# Shaping a minibinder against NsrR

An arginine, long and positively charged, sits on a helix of NsrR, an HTH-type transcriptional repressor from Enterobacterales. With a valine, a lysine, two asparagines and a nearby strand, it forms part of the site for a 64-residue helical minibinder.

Target sequence: MQLTSFTDYGLRALIYMASLPPDKMTSISEVTEVYGVSRNHMVKIINQLSRVGFVTAVRGKNGGIRLGKPAETIRLGDVVRALEPLSLVNCNSTFCHITPACRLKQVLQQGVQNFLEELDSHTLADMVEDNPSLYKLLLVE

Starting binder: DSKEELKDRALEYGERAIDNGEIDENALLFFFLYVTDALEKGEIVSDEDIDRAFAEFVDEYYND

Every structure and outcome here comes from computational prediction, not measurement. Each round mutates the best binder so far, called the reference.

## Round 1: leucine in place of Phe32, threonine in place of Val45

Is the Leu32/Thr45 variant worse at binding than the reference?

Prediction: Yes, it is worse. Phe32, on the binder's second helix, rests against the target's Val43, Lys44 and Asn47. The smaller leucine loses Lys44, a plausible cause, although binder Thr36 gains a hydrogen bond to Asn47. Loop position 45 makes no steady contact either way.

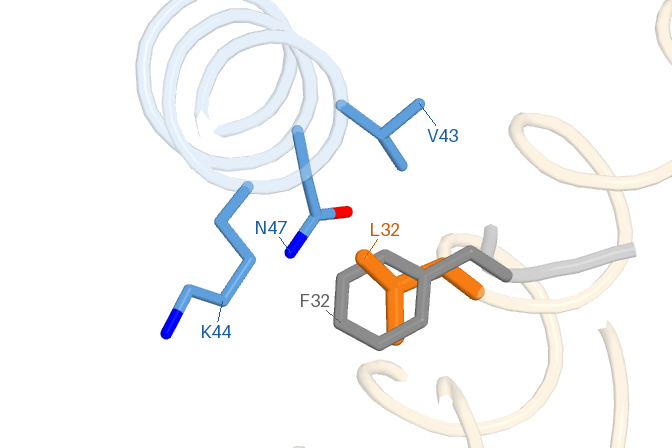
Leucine (orange) in place of Phe32 (gray), with target Val43, Lys44 and Asn47 in blue. Each close-up shows one of several predicted models, with close polar atoms joined by dashes; the text follows the consensus of the predictions, so the two can differ.

## Round 2: tyrosine in place of Asn26

Is tyrosine at position 26 worth trying?

Prediction: Probably not; binding is expected to fall. Asn26, early in the binder's second helix, hydrogen-bonds to target Ser29. The much bulkier tyrosine gives up that bond and finds no lasting partner.

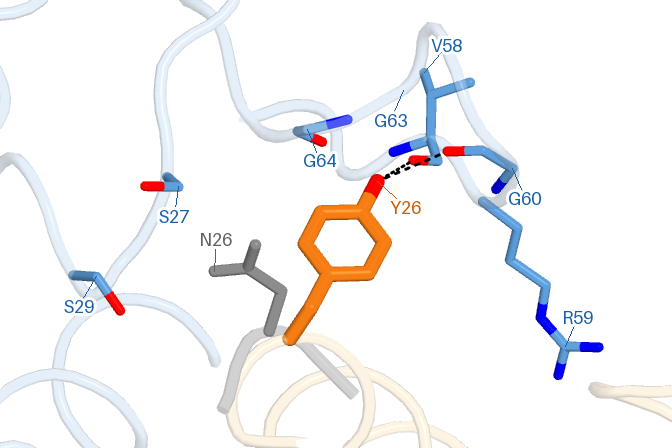
Tyrosine in place of Asn26, near target Ser29, Arg59 and Gly60.

## Round 3: valine in place of Leu11, glutamine in place of Asp64

Is the Val11/Gln64 variant better, worse or the same as the reference?

Prediction: Far worse. Leu11, on the binder's first helix, spans target Asn40, Val43 and Lys44, while valine reaches only Asn40. Binder Glu15 also loses its hold on target Arg39 and Asn40. Position 64, at the binder's tail, has no steady contact, so suspicion falls on the valine.

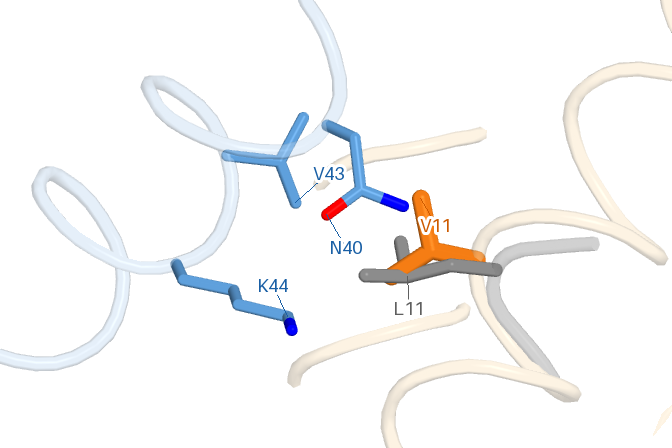
Valine in place of Leu11, with target Asn40, Val43 and Lys44.

## Round 4: tryptophan in place of Lys7, histidine in place of Leu11

Do Trp7 and His11 together reduce binding?

Prediction: Yes, sharply. The variant cannot be placed on the target with confidence, so there are no new contacts to read. Of the two first-helix residues, only Leu11 steadily touches the target in the reference, making its polar replacement the likelier cause.

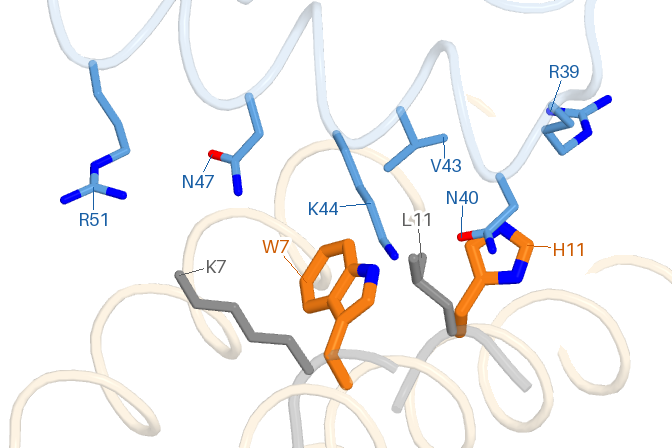
Histidine in place of Leu11 and tryptophan in place of Lys7, with target Asn40, Val43 and Lys44.

## Round 5: arginine in place of Leu28, glutamate in place of Leu33

Does the Arg28/Glu33 variant bind less well than the reference?

Prediction: No, it is about equivalent. On the binder's second helix, Leu28 lies against target Arg39 and Val43. Arginine keeps Val43 and hydrogen-bonds to target Ser29, but brings a like charge close to Arg39. Binder Leu33 leans on target Asn47, which glutamate only grazes. With binder Asn26 adding hydrogen bonds to the target backbone, gains and losses may cancel.

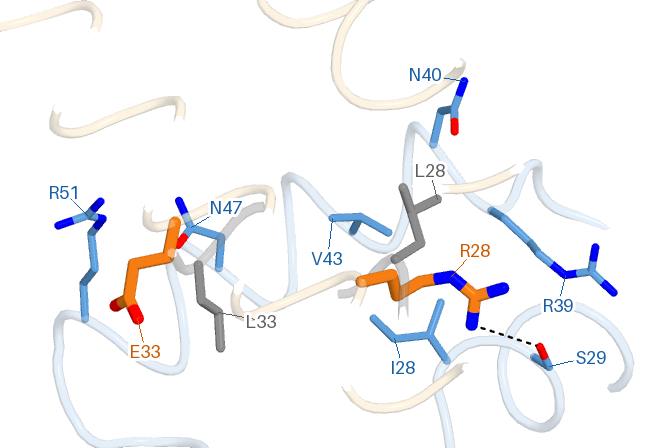
Arginine in place of Leu28 and glutamate in place of Leu33, with target Ser29, Arg39, Val43 and Asn47.

## Round 6: lysine in place of both Asp8 and Asn26

Are these two lysines worth adding?

Prediction: Probably not; modelled binding drops. Reversing the charge of first-helix Asp8 removes its salt bridge to target Lys44. Binder Lys26 trades the hydrogen bond with target Ser29 for one to the backbone of target Gly60. Either mutation could be responsible.

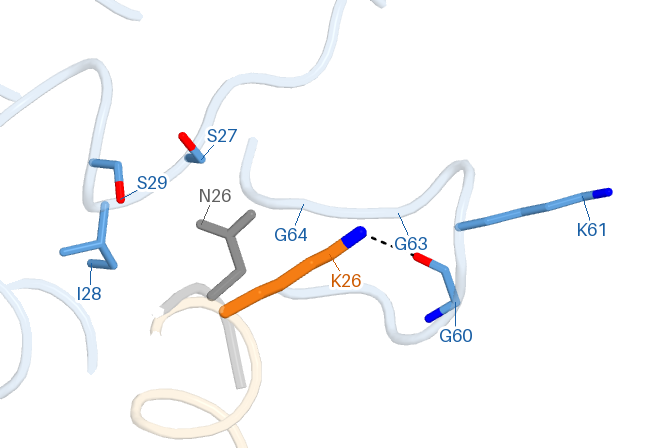
Lysine in place of Asn26, near target Ser29 and Gly60.

## Round 7: valine in place of Leu11

With Val11 alone, is binding better, worse or the same?

Prediction: Far worse. Valine again touches only target Asn40, and binder Leu28 and Leu29 lose contact with target Val43 and Ile28, respectively. This mutation is enough to account for round 3. The shorter side chain apparently lacks the reach to seat the interface.

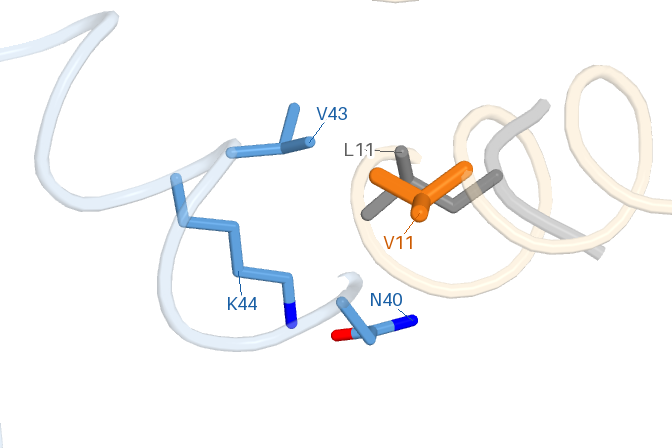
Valine in place of Leu11, beside target Asn40, Val43 and Lys44.

## Round 8: serine in place of Glu15, leucine in place of Ala38

Do Ser15 and Leu38 reduce binding?

Prediction: No, they increase it, and both enter the reference. First-helix Glu15 forms a salt bridge with target Arg39 and rests on target Asn40; serine hydrogen-bonds to both. A compact hydroxyl may fit better here than a long acid. Second-helix position 38 has no steady target contact before or after, but the credit cannot be divided.

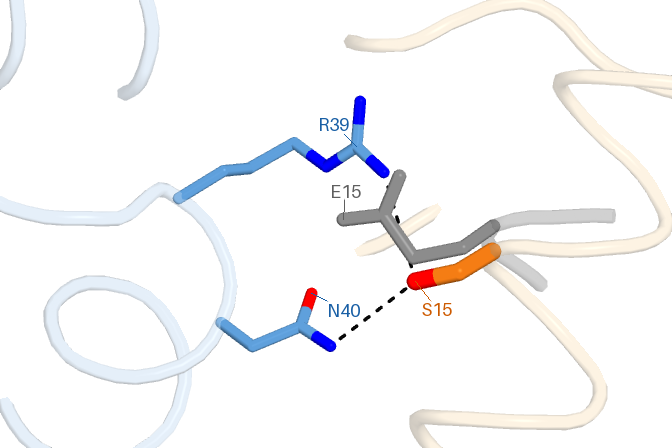
Serine in place of Glu15, with target Arg39 and Asn40.

## Round 9: aspartate in place of Ile18, phenylalanine in place of Leu28

Is the Asp18/Phe28 variant worse at binding than the new reference?

Prediction: No, it is roughly equal. First-helix Ile18 only brushes target Arg39, whereas aspartate forms a salt bridge with it. Phenylalanine keeps leucine's partners and adds target Asn40. Binder Asp19 also gains a bridge to Arg39 while binder Glu25 loses its own, so the arginine may mostly be exchanging partners. Neither mutation is kept.

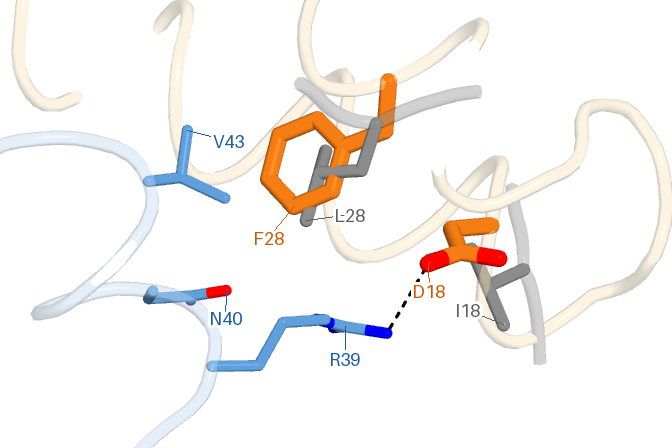
Phenylalanine in place of Leu28 and aspartate in place of Ile18, with target Arg39, Asn40 and Val43.

## Round 10: tryptophan in place of Phe30, aspartate in place of Glu40

Are Trp30 and Asp40 worth putting into the second helix?

Prediction: Probably not; binding is expected to fall steeply. Tryptophan covers target Ala57, Val58 and Arg59 as phenylalanine does, and aspartate keeps the salt bridge to target Arg51, so these contacts do not explain the drop. Elsewhere, binder Leu29 and Thr36 lose packing against target Ile28 and Asn47, perhaps because the larger ring shifts the helix.

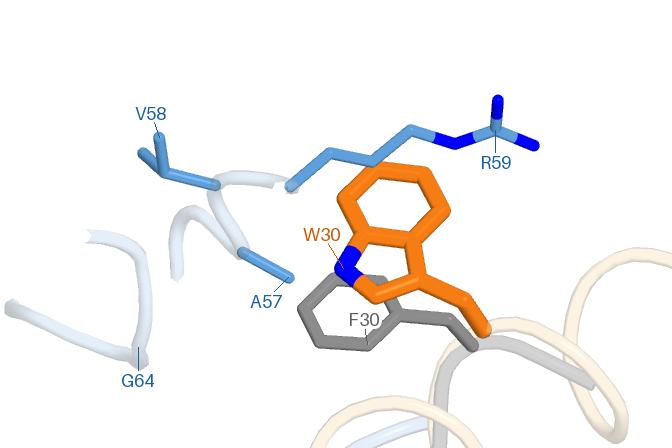
Tryptophan in place of Phe30, with target Ala57, Val58 and Arg59.

## Round 11: methionine in place of Leu33

Is the Met33 variant better, worse or the same as the reference?

Prediction: Better, and it becomes the reference. Methionine keeps leucine's contact with target Asn47 and also reaches Ala57 on the target's strand, although binder Thr36 no longer rests on Asn47. A slender, flexible chain seems suited to the gap between helix and strand.

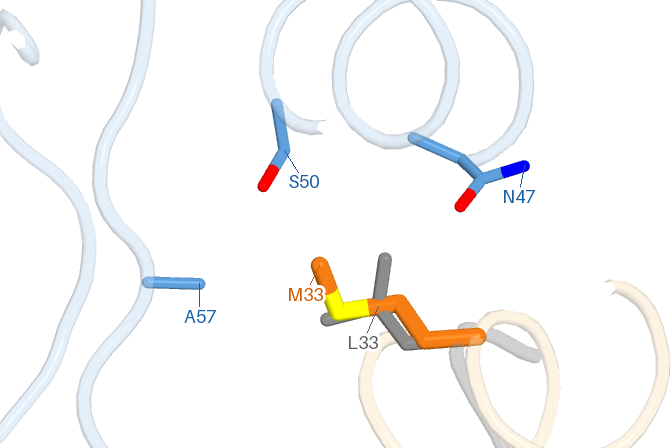
Methionine in place of Leu33, with target Asn47, Ser50 and Ala57.

## Round 12: alanine in place of Phe32

Does alanine at position 32 reduce binding?

Prediction: Yes, it does. Alanine loses target Lys44 and only skims target Val43 and Asn47. Binder Leu11 also slips off Val43, and binder Met33 off target Ala57. As in round 1, a smaller side chain appears unable to cover the ring's surface.

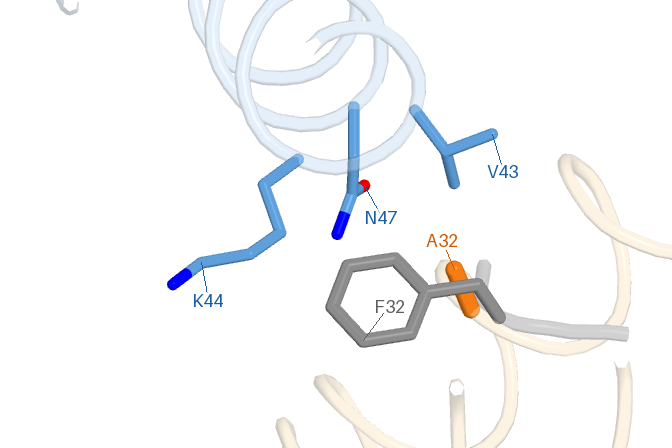
Alanine in place of Phe32, with target Val43, Lys44 and Asn47.

## Round 13: tryptophan in place of Met33

Is the Trp33 variant worse at binding than the reference?

Prediction: Yes, much worse. Tryptophan leaves target Asn47 and Ala57 and settles on target Ser50. Its rigid double ring is probably too bulky for the space methionine occupies, and a new hydrogen bond from binder Asn26 to the target backbone does not compensate.

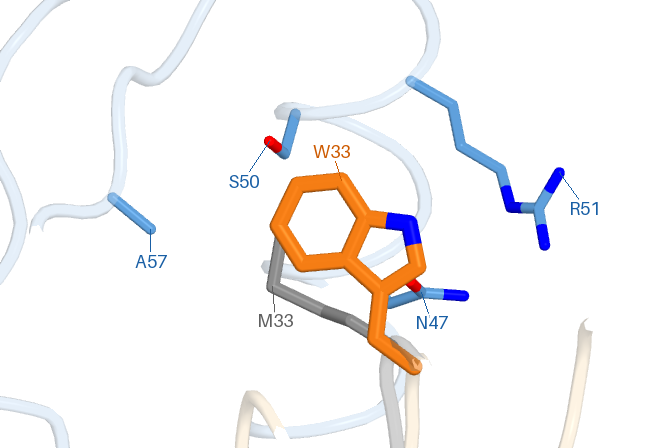
Tryptophan in place of Met33, with target Asn47, Ser50, Arg51 and Ala57.

## Round 14: aspartate in place of Glu40

Is Asp40 worthwhile by itself?

Prediction: Not for binding; little change is expected. The shorter acid still pairs with target Arg51, and the reference keeps Glu40. This points to Trp30 as the trouble in round 10, though the reference has since gained Met33.

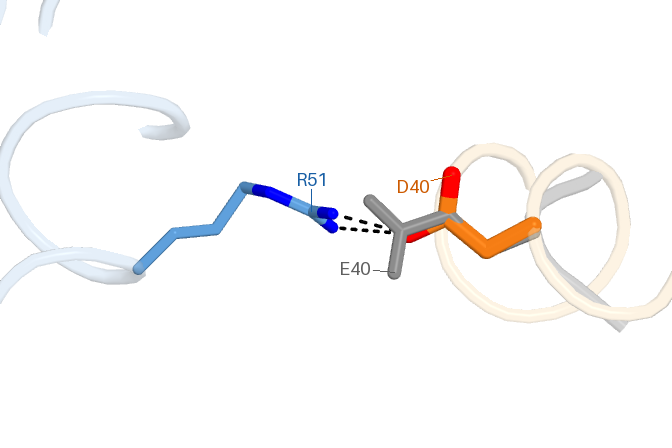
Aspartate in place of Glu40, with target Arg51.

## Round 15: methionine in place of Leu28, alanine in place of Phe32

Is the Met28/Ala32 variant better, worse or the same for binding?

Prediction: Far worse. Alanine repeats the lost contacts of round 12, while methionine lets go of target Arg39 and only grazes target Asn40 and Val43. The drop exceeds that for alanine alone, plausibly because binder positions 11, 28 and 32 now all lack a firm hold on Val43.

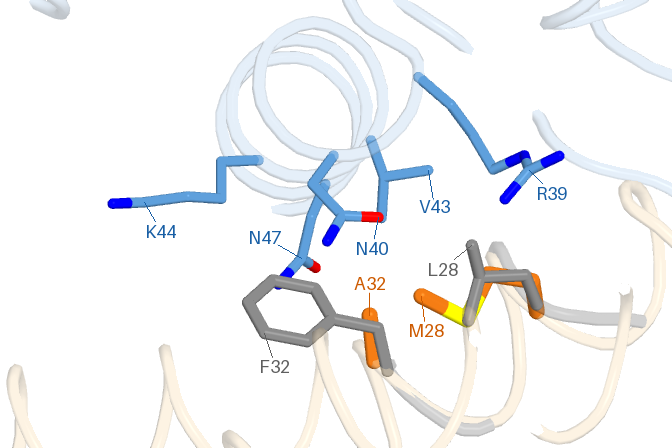
Alanine in place of Phe32 and methionine in place of Leu28, with target Arg39, Asn40, Val43 and Asn47.

## Round 16: tyrosine in place of Lys7, methionine in place of Leu28

Do Tyr7 and Met28 reduce binding?

Prediction: Yes, greatly. Binder position 7 has no steady target contact with either side chain. Methionine loses target Val43 and makes only glancing contact with target Arg39 and Asn40. Taken with round 15, this implicates methionine, though tyrosine may contribute.

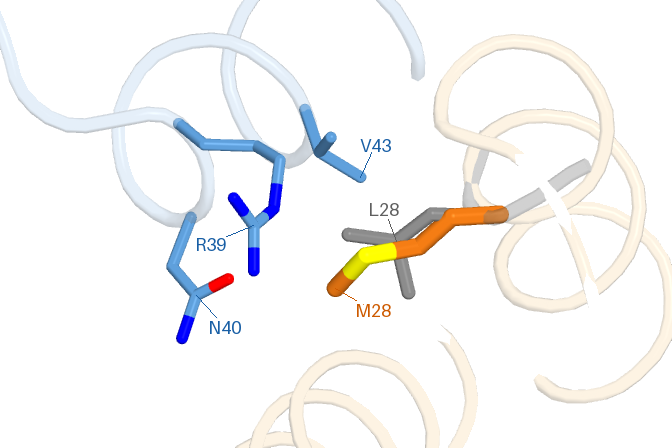
Methionine in place of Leu28, with target Arg39, Asn40 and Val43.

## The final design

The best design comes from round 11, with serine in place of Glu15, methionine in place of Leu33 and leucine in place of Ala38. It is predicted to bind far better than the starting binder, and its interface is modelled with confidence.

Final binder: DSKEELKDRALEYGSRAIDNGEIDENALLFFFMYVTDLLEKGEIVSDEDIDRAFAEFVDEYYND

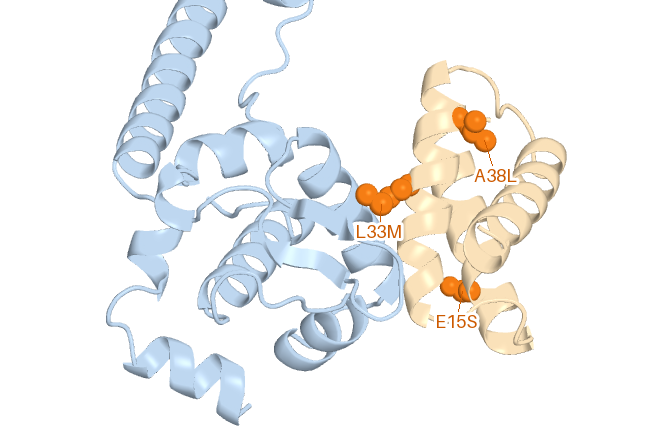
The final complex, with the target pale blue, the binder pale orange and the mutated side chains as orange spheres.

## What NsrR wants from a binder

The predictions favor a hydrophobic cluster of binder Leu11, Leu28 and Phe32 around target Val43. Position 11 calls for leucine's reach and position 32 for a full ring. Position 28 accepts arginine or phenylalanine, at least in the pairs tried. Alongside, binder Phe30 covers the target's strand, and flexible Met33 links target Asn47 and Ala57.

Around that core, the predictions favor polar partners: binder Ser15 (tried only with Leu38) for target Arg39 and Asn40, and acids at binder positions 8, 25 and 40 for target Lys44, Arg39 and Arg51, respectively. Either acid serves at position 40.

They argue against smaller side chains at binder positions 11 and 32, tyrosine at 26, methionine at 28, and tryptophan at 33 and probably 30. Additional salt bridges to target Arg39 bring no predicted gain in the combination tried.